# Substitutions in a minibinder against a plant SUMO

The target is a small ubiquitin-related modifier (SUMO) from flowering plants (Mesangiospermae), a protein that cells attach to other proteins to regulate them.

Target sequence: MASTSRNKGKKLVTKGTPKRLETIVEEPHINLKVKGQHGNEQTFTIKRTTNLKRLMDAYCNRQSENVNAIVFLYDGRRLRGEETPESLKMEDGDEIDAMLHQTGGNLINYA

Starting binder, 75 residues in three helices: SPSILQIFQRYAGGLYRESQEFAEDEELAENMKLLDIFLLEVDENNITEKDKKEFDMLVSIVKKIYERLKREAAQ

Structure prediction before any mutation:
Amino acid sequence: MASTSRNKGKKLVTKGTPKRLETIVEEPHINLKVKGQHGNEQTFTIKRTTNLKRLMDAYCNRQSENVNAIVFLYDGRRLRGEETPESLKMEDGDEIDAMLHQTGGNLINYA
Amino acid sequence: SPSILQIFQRYAGGLYRESQEFAEDEELAENMKLLDIFLLEVDENNITEKDKKEFDMLVSIVKKIYERLKREAAQ
Repeated sequence: MASTSRNKGKKLVTKGTPKRLETIVEEPHINLKVKGQHGNEQTFTIKRTTNLKRLMDAYCNRQSENVNAIVFLYDGRRLRGEETPESLKMEDGDEIDAMLHQTGGNLINYA
Repeated sequence: SPSILQIFQRYAGGLYRESQEFAEDEELAENMKLLDIFLLEVDENNITEKDKKEFDMLVSIVKKIYERLKREAAQ
């Protein structure tokens, strides 16, 4: 094998990547961990001012679950879509529990 | 009818589920993360043509990586 990935070339300067990385630096972002009932964990990088509805929708689409089928808990309390990491004073690395909604449930508050 | 963001999210959800077959692959994981960040930050009230093109590009990259991994696994 003649080459092991020619690294002599210079790494390209991707100055034209003004994207989401720049946004993260300029606005506070945190990483939130969403833990499902089966031990699966997904991490979302989100602005502190973003409605948590965006995170809930993303999680449900990944799990192929209806958003109405999942209850999200933070610190044991049900999250509302209009809340933000800022309004709940969430910190980087905080965890959110995602639980299946049970019609006869006993650990999850029903509305 | 679903919004453009909902359509993006549903499509990406399917890609995410397929990508779990190769969850150990770093290149696939990196590009899924970029798609994820895009979807969490795009302005849902003003999805521009530039945003649509960015979505298409991110999806295309993930699909190409996934298809390569599928071919390699079938050998």

The site on the target comprises strand residues H29, Q42, F44, T45, I46 and K47; helix residues K19, R20, I24, R54, L55, D57, A58, N61, R62 and Q63; and loop residues P18, T50 and S64.

All structures here are predicted, and every binding outcome is inferred from them, with nothing measured. Each trial modifies the reference, meaning the best design so far, and is compared with it. Substitutions always refer to the binder. The first reference is the starting design, which cannot be placed on the target with confidence.

## Helix 1 and the loop after helix 2

In trial 1, Y16W probably leaves the binder holding the target more tightly. The complex now has a defined pose, with W16 lying against target Q42 and R62. A broad indole ring can cover the aliphatic stems of these long polar side chains, which may explain the gain. This variant becomes the reference.

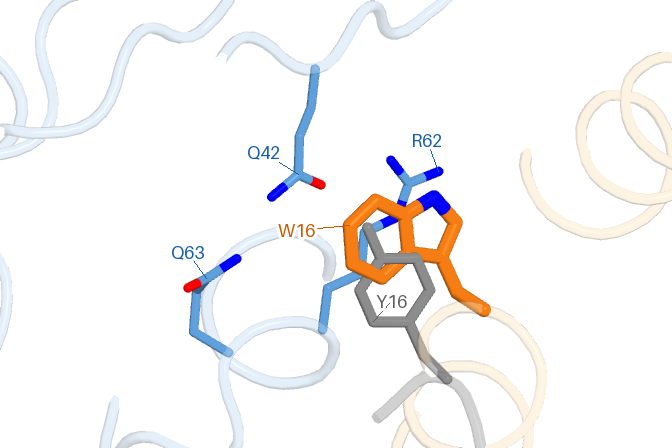
Y16W beside target Q42, R62 and Q63, with the old side chain in gray, the new one in orange and target residues in blue. Throughout, dashed lines are the polar contacts of just the one model drawn; the discussion ignores those that don't recur across predictions.

Carrying G13W in trial 2, the binder is expected to attach less firmly. G13 only grazes target N61 and R62, and with tryptophan there the placement becomes uncertain. Glycine may allow a close approach of helix 1 that a bulky ring obstructs.

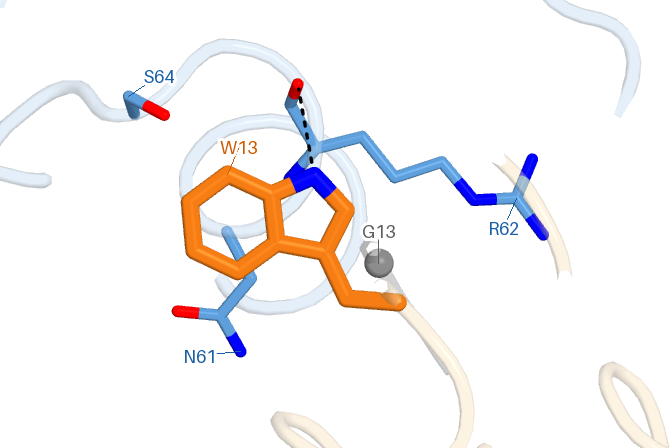
G13W with target N61, R62 and S64.

The D43N variant of trial 3 is predicted to bind about equally well. Neither side chain at this loop position keeps a contact with the target. The pose shifts and binder E54 gains a salt bridge to target R20, but without net benefit, so D43 stays.

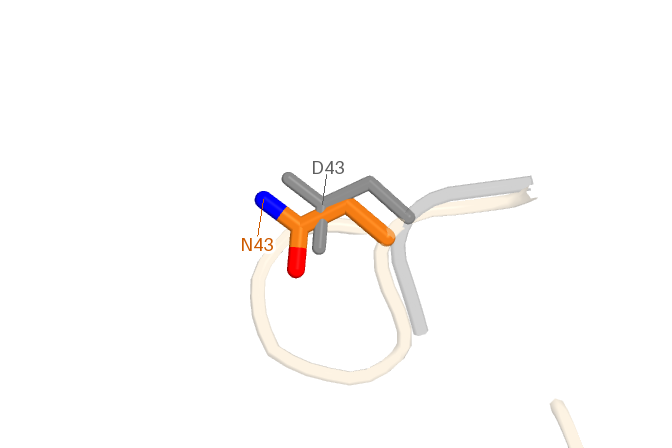
D43N, with no target residue near enough to be drawn.

In the presence of W16L, in trial 4, modelled binding appears essentially unaffected. Leucine still meets target R62 but gives up Q42, and in the shifted pose binder R17 loses its hydrogen bond to the target N61 backbone. Binder Q9, L40 and E54 gain packing against target N61, L55 and R20, respectively, which may compensate. The reference keeps W16.

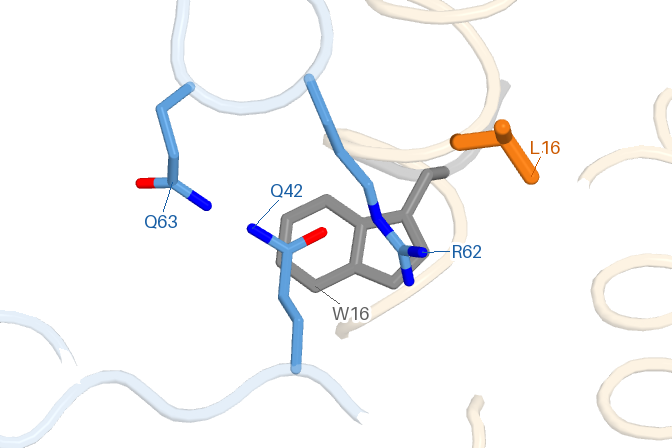
W16L with target Q42, R62 and Q63.

## The C-terminal end of helix 2

Introduced into the reference in trial 5, L40Y is predicted to loosen binding. L40 rests against target R54, whereas the tyrosine variant has no reliable pose. A longer, rigid ring with a polar tip may not fit the space that leucine occupies.

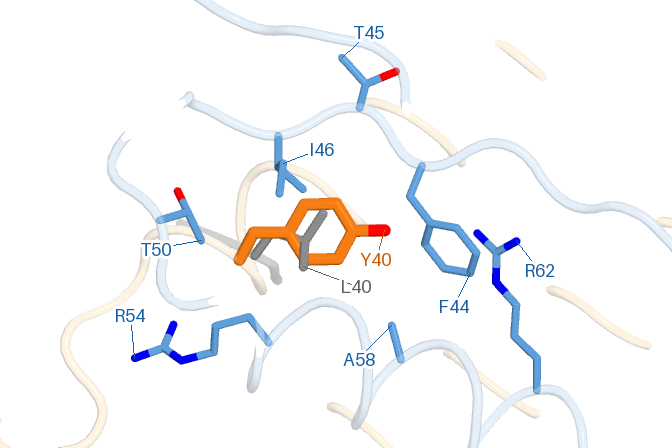
L40Y with target F44, T45, I46, T50, R54, A58 and R62.

In trial 6, E41T probably leaves the binder holding the target less tightly. E41 lies along target K47 and forms a salt bridge with it; with threonine, the binder's position is unresolved. The shorter, neutral side chain cannot pair with the lysine's charge, and its beta branch may also suit the helix poorly.

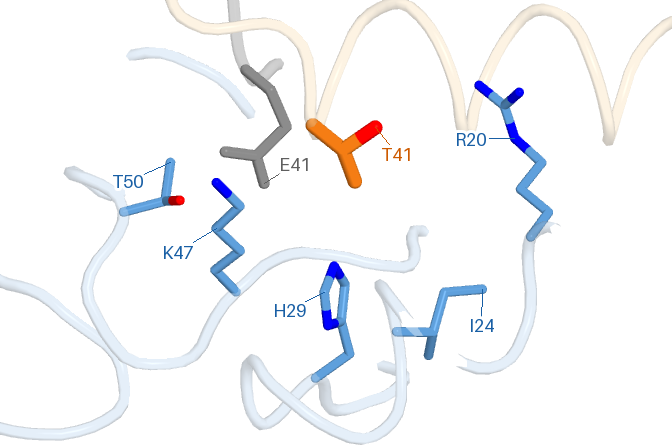
E41T with target R20, I24, H29, K47 and T50.

With L40V in trial 7, the binder is expected to attach less firmly. Leucine's contact with target R54 gives way to an uncertain placement. Valine is also nonpolar, so hydrophobicity alone seems insufficient: leucine's reach or its greater helix propensity may matter too.

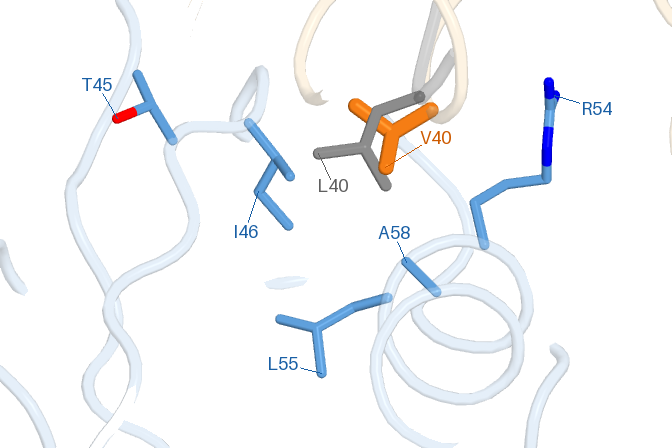
L40V with target T45, I46, R54, L55 and A58.

The L39F variant of trial 8 is predicted to bind far worse. L39 hydrogen-bonds to target R54 through its backbone, and the variant cannot be placed reliably. Phenylalanine has the same backbone groups, so that contact does not itself explain the loss. The ring may disturb the binder's own packing.

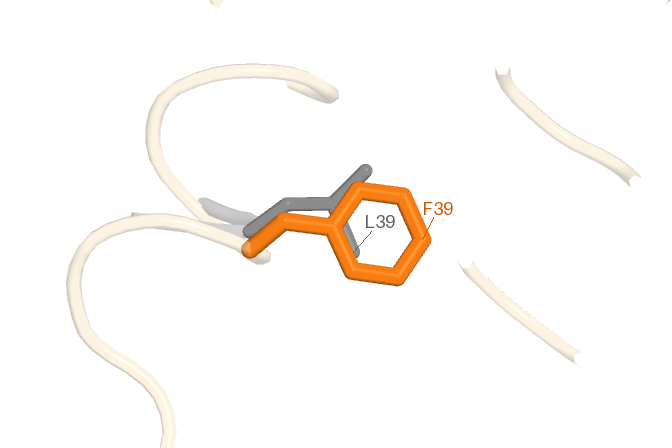
L39F, with no target residue within drawing range.

In the presence of L40Q, in trial 9, modelled binding appears greatly diminished. The pose in which leucine meets target R54 is again replaced by an uncertain one. With tyrosine and valine also unfavorable, the larger penalty for a polar amide suggests that this position needs both nonpolar character and a particular shape.

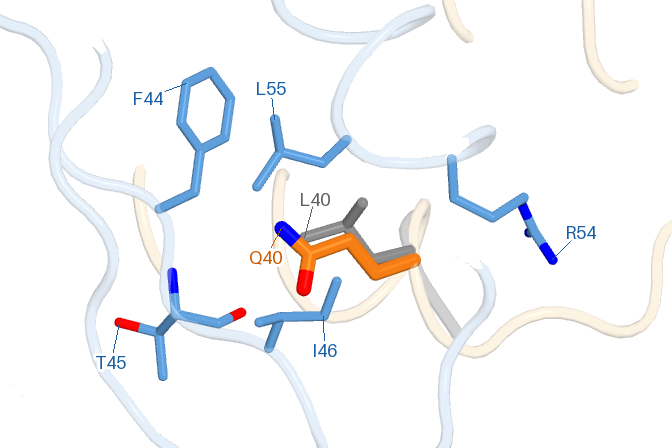
L40Q, with the variant laid onto the earlier design's pose, beside target F44, T45, I46, R54 and L55.

## Helix 1 and the periphery

Built into the reference in trial 10, Q9M is predicted to tighten binding. Glutamine only brushes target D57 and N61, whereas methionine, in a shifted pose, settles against D57 and A58. Its flexible, nonpolar chain plausibly suits the small hydrophobic surface that alanine offers on the target helix. Q9M is carried forward with Y16W.

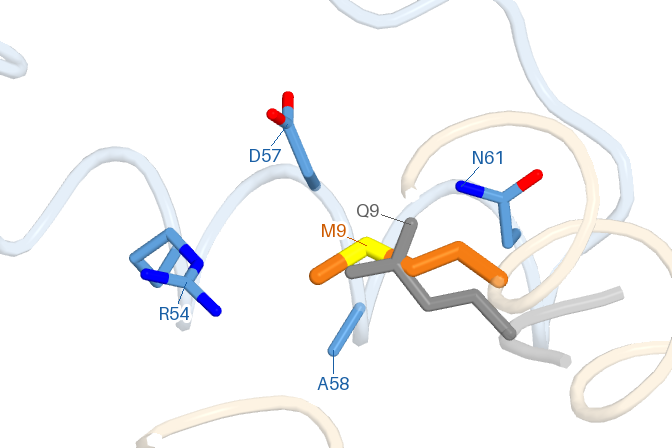
Q9M with target R54, D57, A58 and N61.

In trial 11, E30L probably leaves the binder less tightly bound. Neither residue at this helix 2 position touches the target consistently, so the contacts do not account for the result.

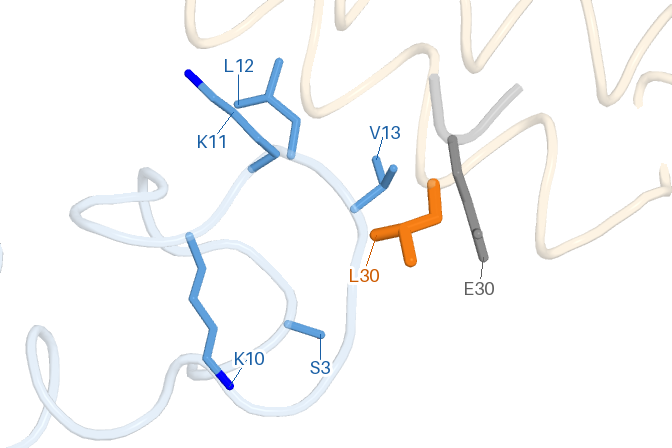
E30L with target S3, K10, K11, L12 and V13.

Carrying E44H in trial 12, the binder is expected to attach less firmly. The loop glutamate has no persistent partner, and histidine makes only a glancing contact with target R54 as the pose shifts. Removing a negative charge near this arginine may cost some longer-range attraction.

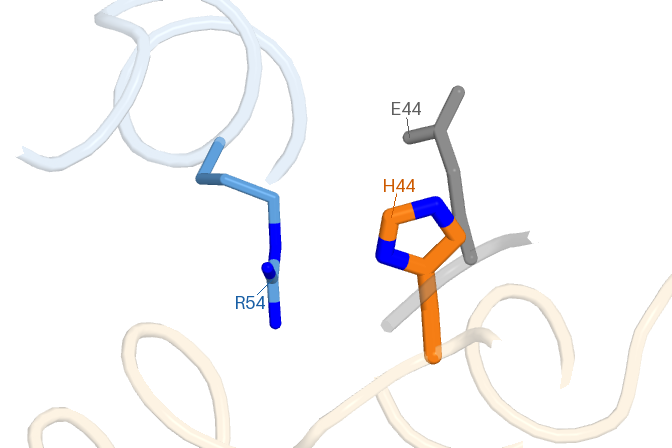
E44H with target R54.

## Helix 2 and the neighboring contacts

The D36T/E41D variant of trial 13 is predicted to bind better. Position 36 exchanges a salt bridge with target R62 for a hydrogen bond to it and adds packing against target F44, consistent with threonine offering both a hydroxyl and a methyl group. D41 keeps the hydrogen bond to target H29 and the contact with target K47 that E41 makes in the current reference, and also rests against H29. Neither substitution is tested alone, so the credit belongs to the pair, and both enter the reference.

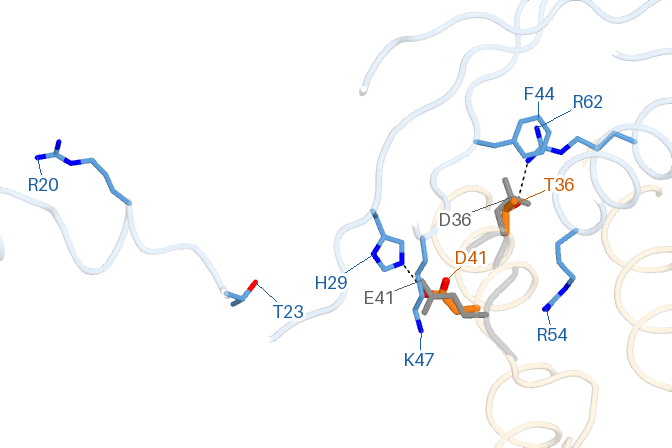
D36T/E41D with target R20, T23, H29, F44, K47, R54 and R62.

In the presence of E30A, in trial 14, modelled binding appears about the same. Alanine, like glutamate, makes no lasting target contact. This suggests that the E30L penalty stems from something about leucine rather than the lost charge, although the reference has changed in between. E30 is retained.

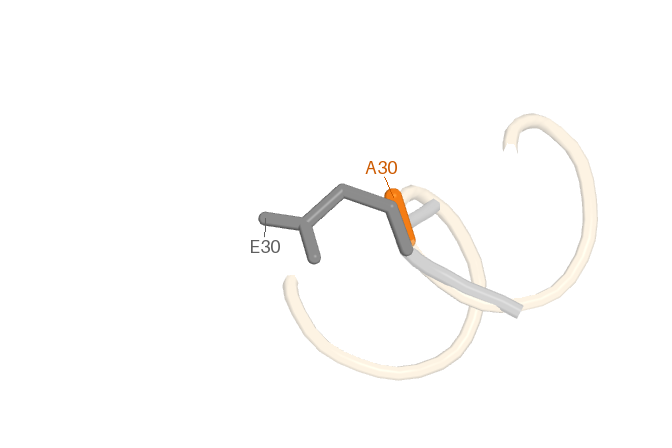
E30A, with no target residue close enough to show.

Introduced in trial 15, R17S is predicted to loosen binding sharply. From helix 1, R17 hydrogen-bonds to the backbone of target N61 and lies against target R62 and S64. Serine scarcely reaches R62, and the pose shifts. Arginine's length and hydrogen-bond donors seem to fasten the binder to the end of this target helix.

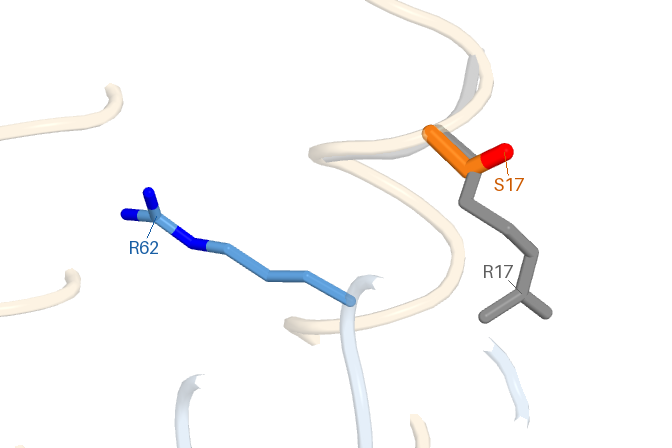
R17S, with the old binder laid onto the new pose, beside target R62.

In trial 16, I37M probably leaves the binder holding the target less tightly. Methionine keeps isoleucine's contact with target T45 and adds one with H29, so lost contacts are not the explanation. The compact, branched isoleucine may fit better, or give up less freedom on binding.

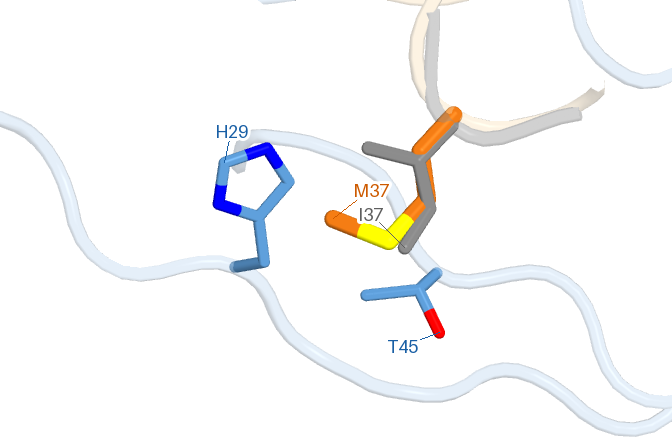
I37M with target H29 and T45.

## The loop and its flanking helices

With V42D in trial 17, the binder is expected to attach far less firmly. The V42 backbone hydrogen-bonds to target R54, whereas the variant adopts a different pose in which D42 has no stable contact. Although an acid might seem suited to a nearby arginine, valine may be needed to support the shape of the loop.

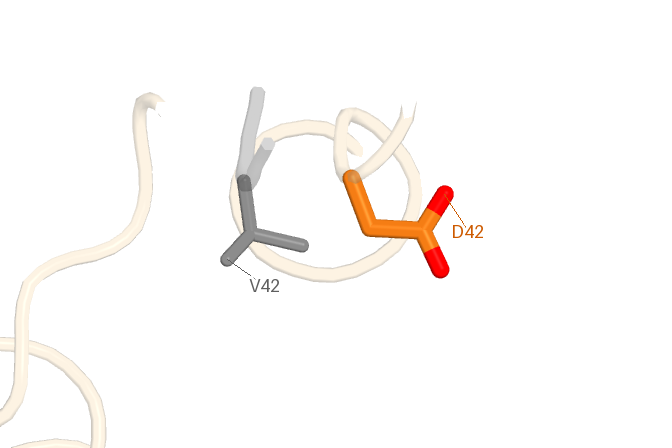
V42D, with the old binder laid onto the new pose and no target residue near enough to be drawn.

The K64E variant of trial 18 is predicted to bind far better. Neither residue at this helix 3 position holds a target contact, but the pose shifts, binder I37 gains packing against target I24, and binder E54 forms a salt bridge with target R20. That bridge also appears in trial 3 without benefit, so it is unlikely to be the whole explanation. The charge reversal may improve overall attraction to a site rich in arginine and lysine. K64E joins the reference.

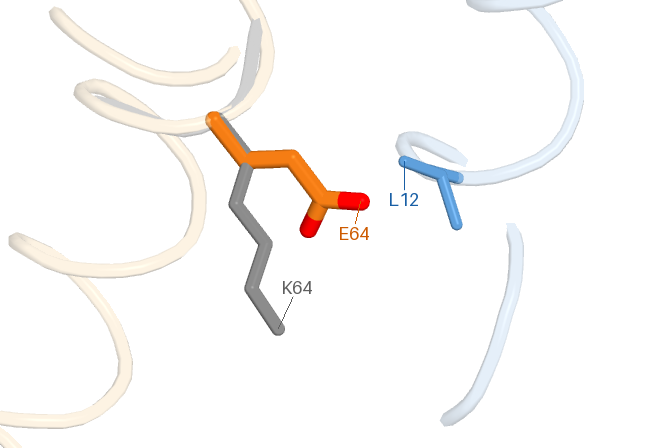
K64E, with the old binder laid onto the new pose, beside target L12.

In the presence of T36E/V42D, in trial 19, modelled binding appears greatly diminished. E36 forms a salt bridge with target R62 in place of threonine's hydrogen bond and loses target F44, while D42 keeps the backbone hydrogen bond to target R54. As the pose shifts, binder L40 trades target F44 for I46, binder I37 leaves target I24, and the bridge from binder E54 to target R20 breaks. V42D is strongly unfavorable alone in trial 17 and may be responsible here, but the effect of T36E cannot be separated.

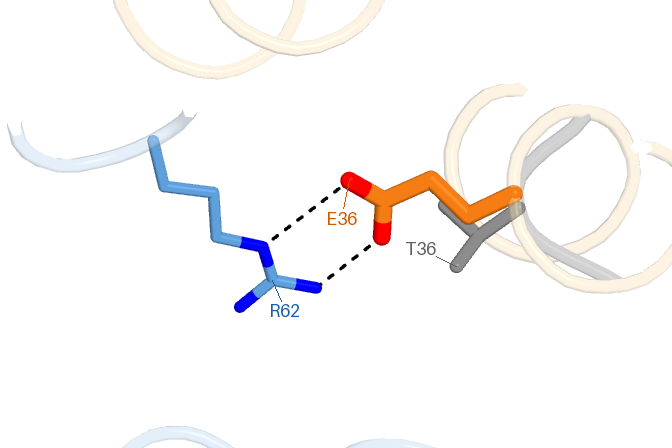
T36E, with the old binder laid onto the new pose, beside target R62.

## The interface as a whole

The best design overall is that of trial 18, carrying Q9M/Y16W/D36T/E41D/K64E. It has a confidently modelled interface and is predicted to bind far better than the start.

Final sequence: SPSILQIFMRYAGGLWRESQEFAEDEELAENMKLLTIFLLDVDENNITEKDKKEFDMLVSIVKEIYERLKREAAQ

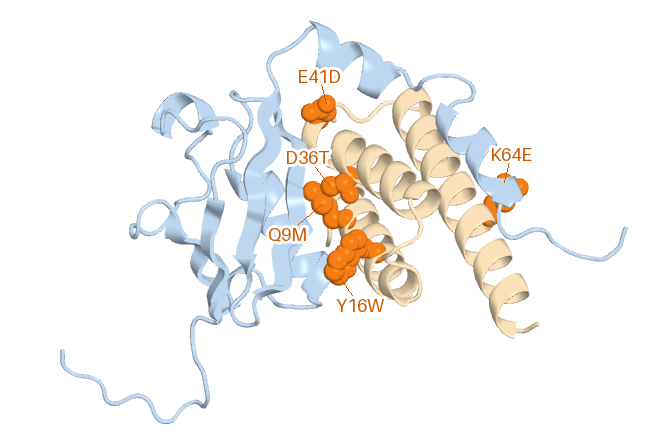
The whole final complex, with the target in pale blue, the binder in pale orange and side chains that differ from the start as orange spheres.

On binder helix 1, the predictions favor nonpolar side chains laid along the target helix: L5 against R54, methionine at 9 against D57 and A58, and tryptophan at 16 against R62 and nearby Q42, with leucine at 16 about as good. They also favor glycine over tryptophan at 13, and a long arginine at 17 to reach the target N61 backbone.

On helix 2, they favor isoleucine at 37 against target I24 and T45, and leucine at 40 against target F44 and R54. Threonine at 36 and aspartate at 41 are preferred as a pair, the first meeting target F44 and R62, the second H29 and K47. The backbones of binder L39 and V42 engage target R54, while binder F38 and E54 meet target R20. Outside the contact surface, glutamate is preferred to lysine at 64.

The predictions argue against tyrosine, valine or glutamine at binder position 40, phenylalanine at 39, serine at 17, methionine at 37, threonine at 41, leucine at 30 and histidine at 44. Negative charge appears to suit this basic site only in the right places: it is favored at 41, 44 and 64, but not in place of the valine at 42.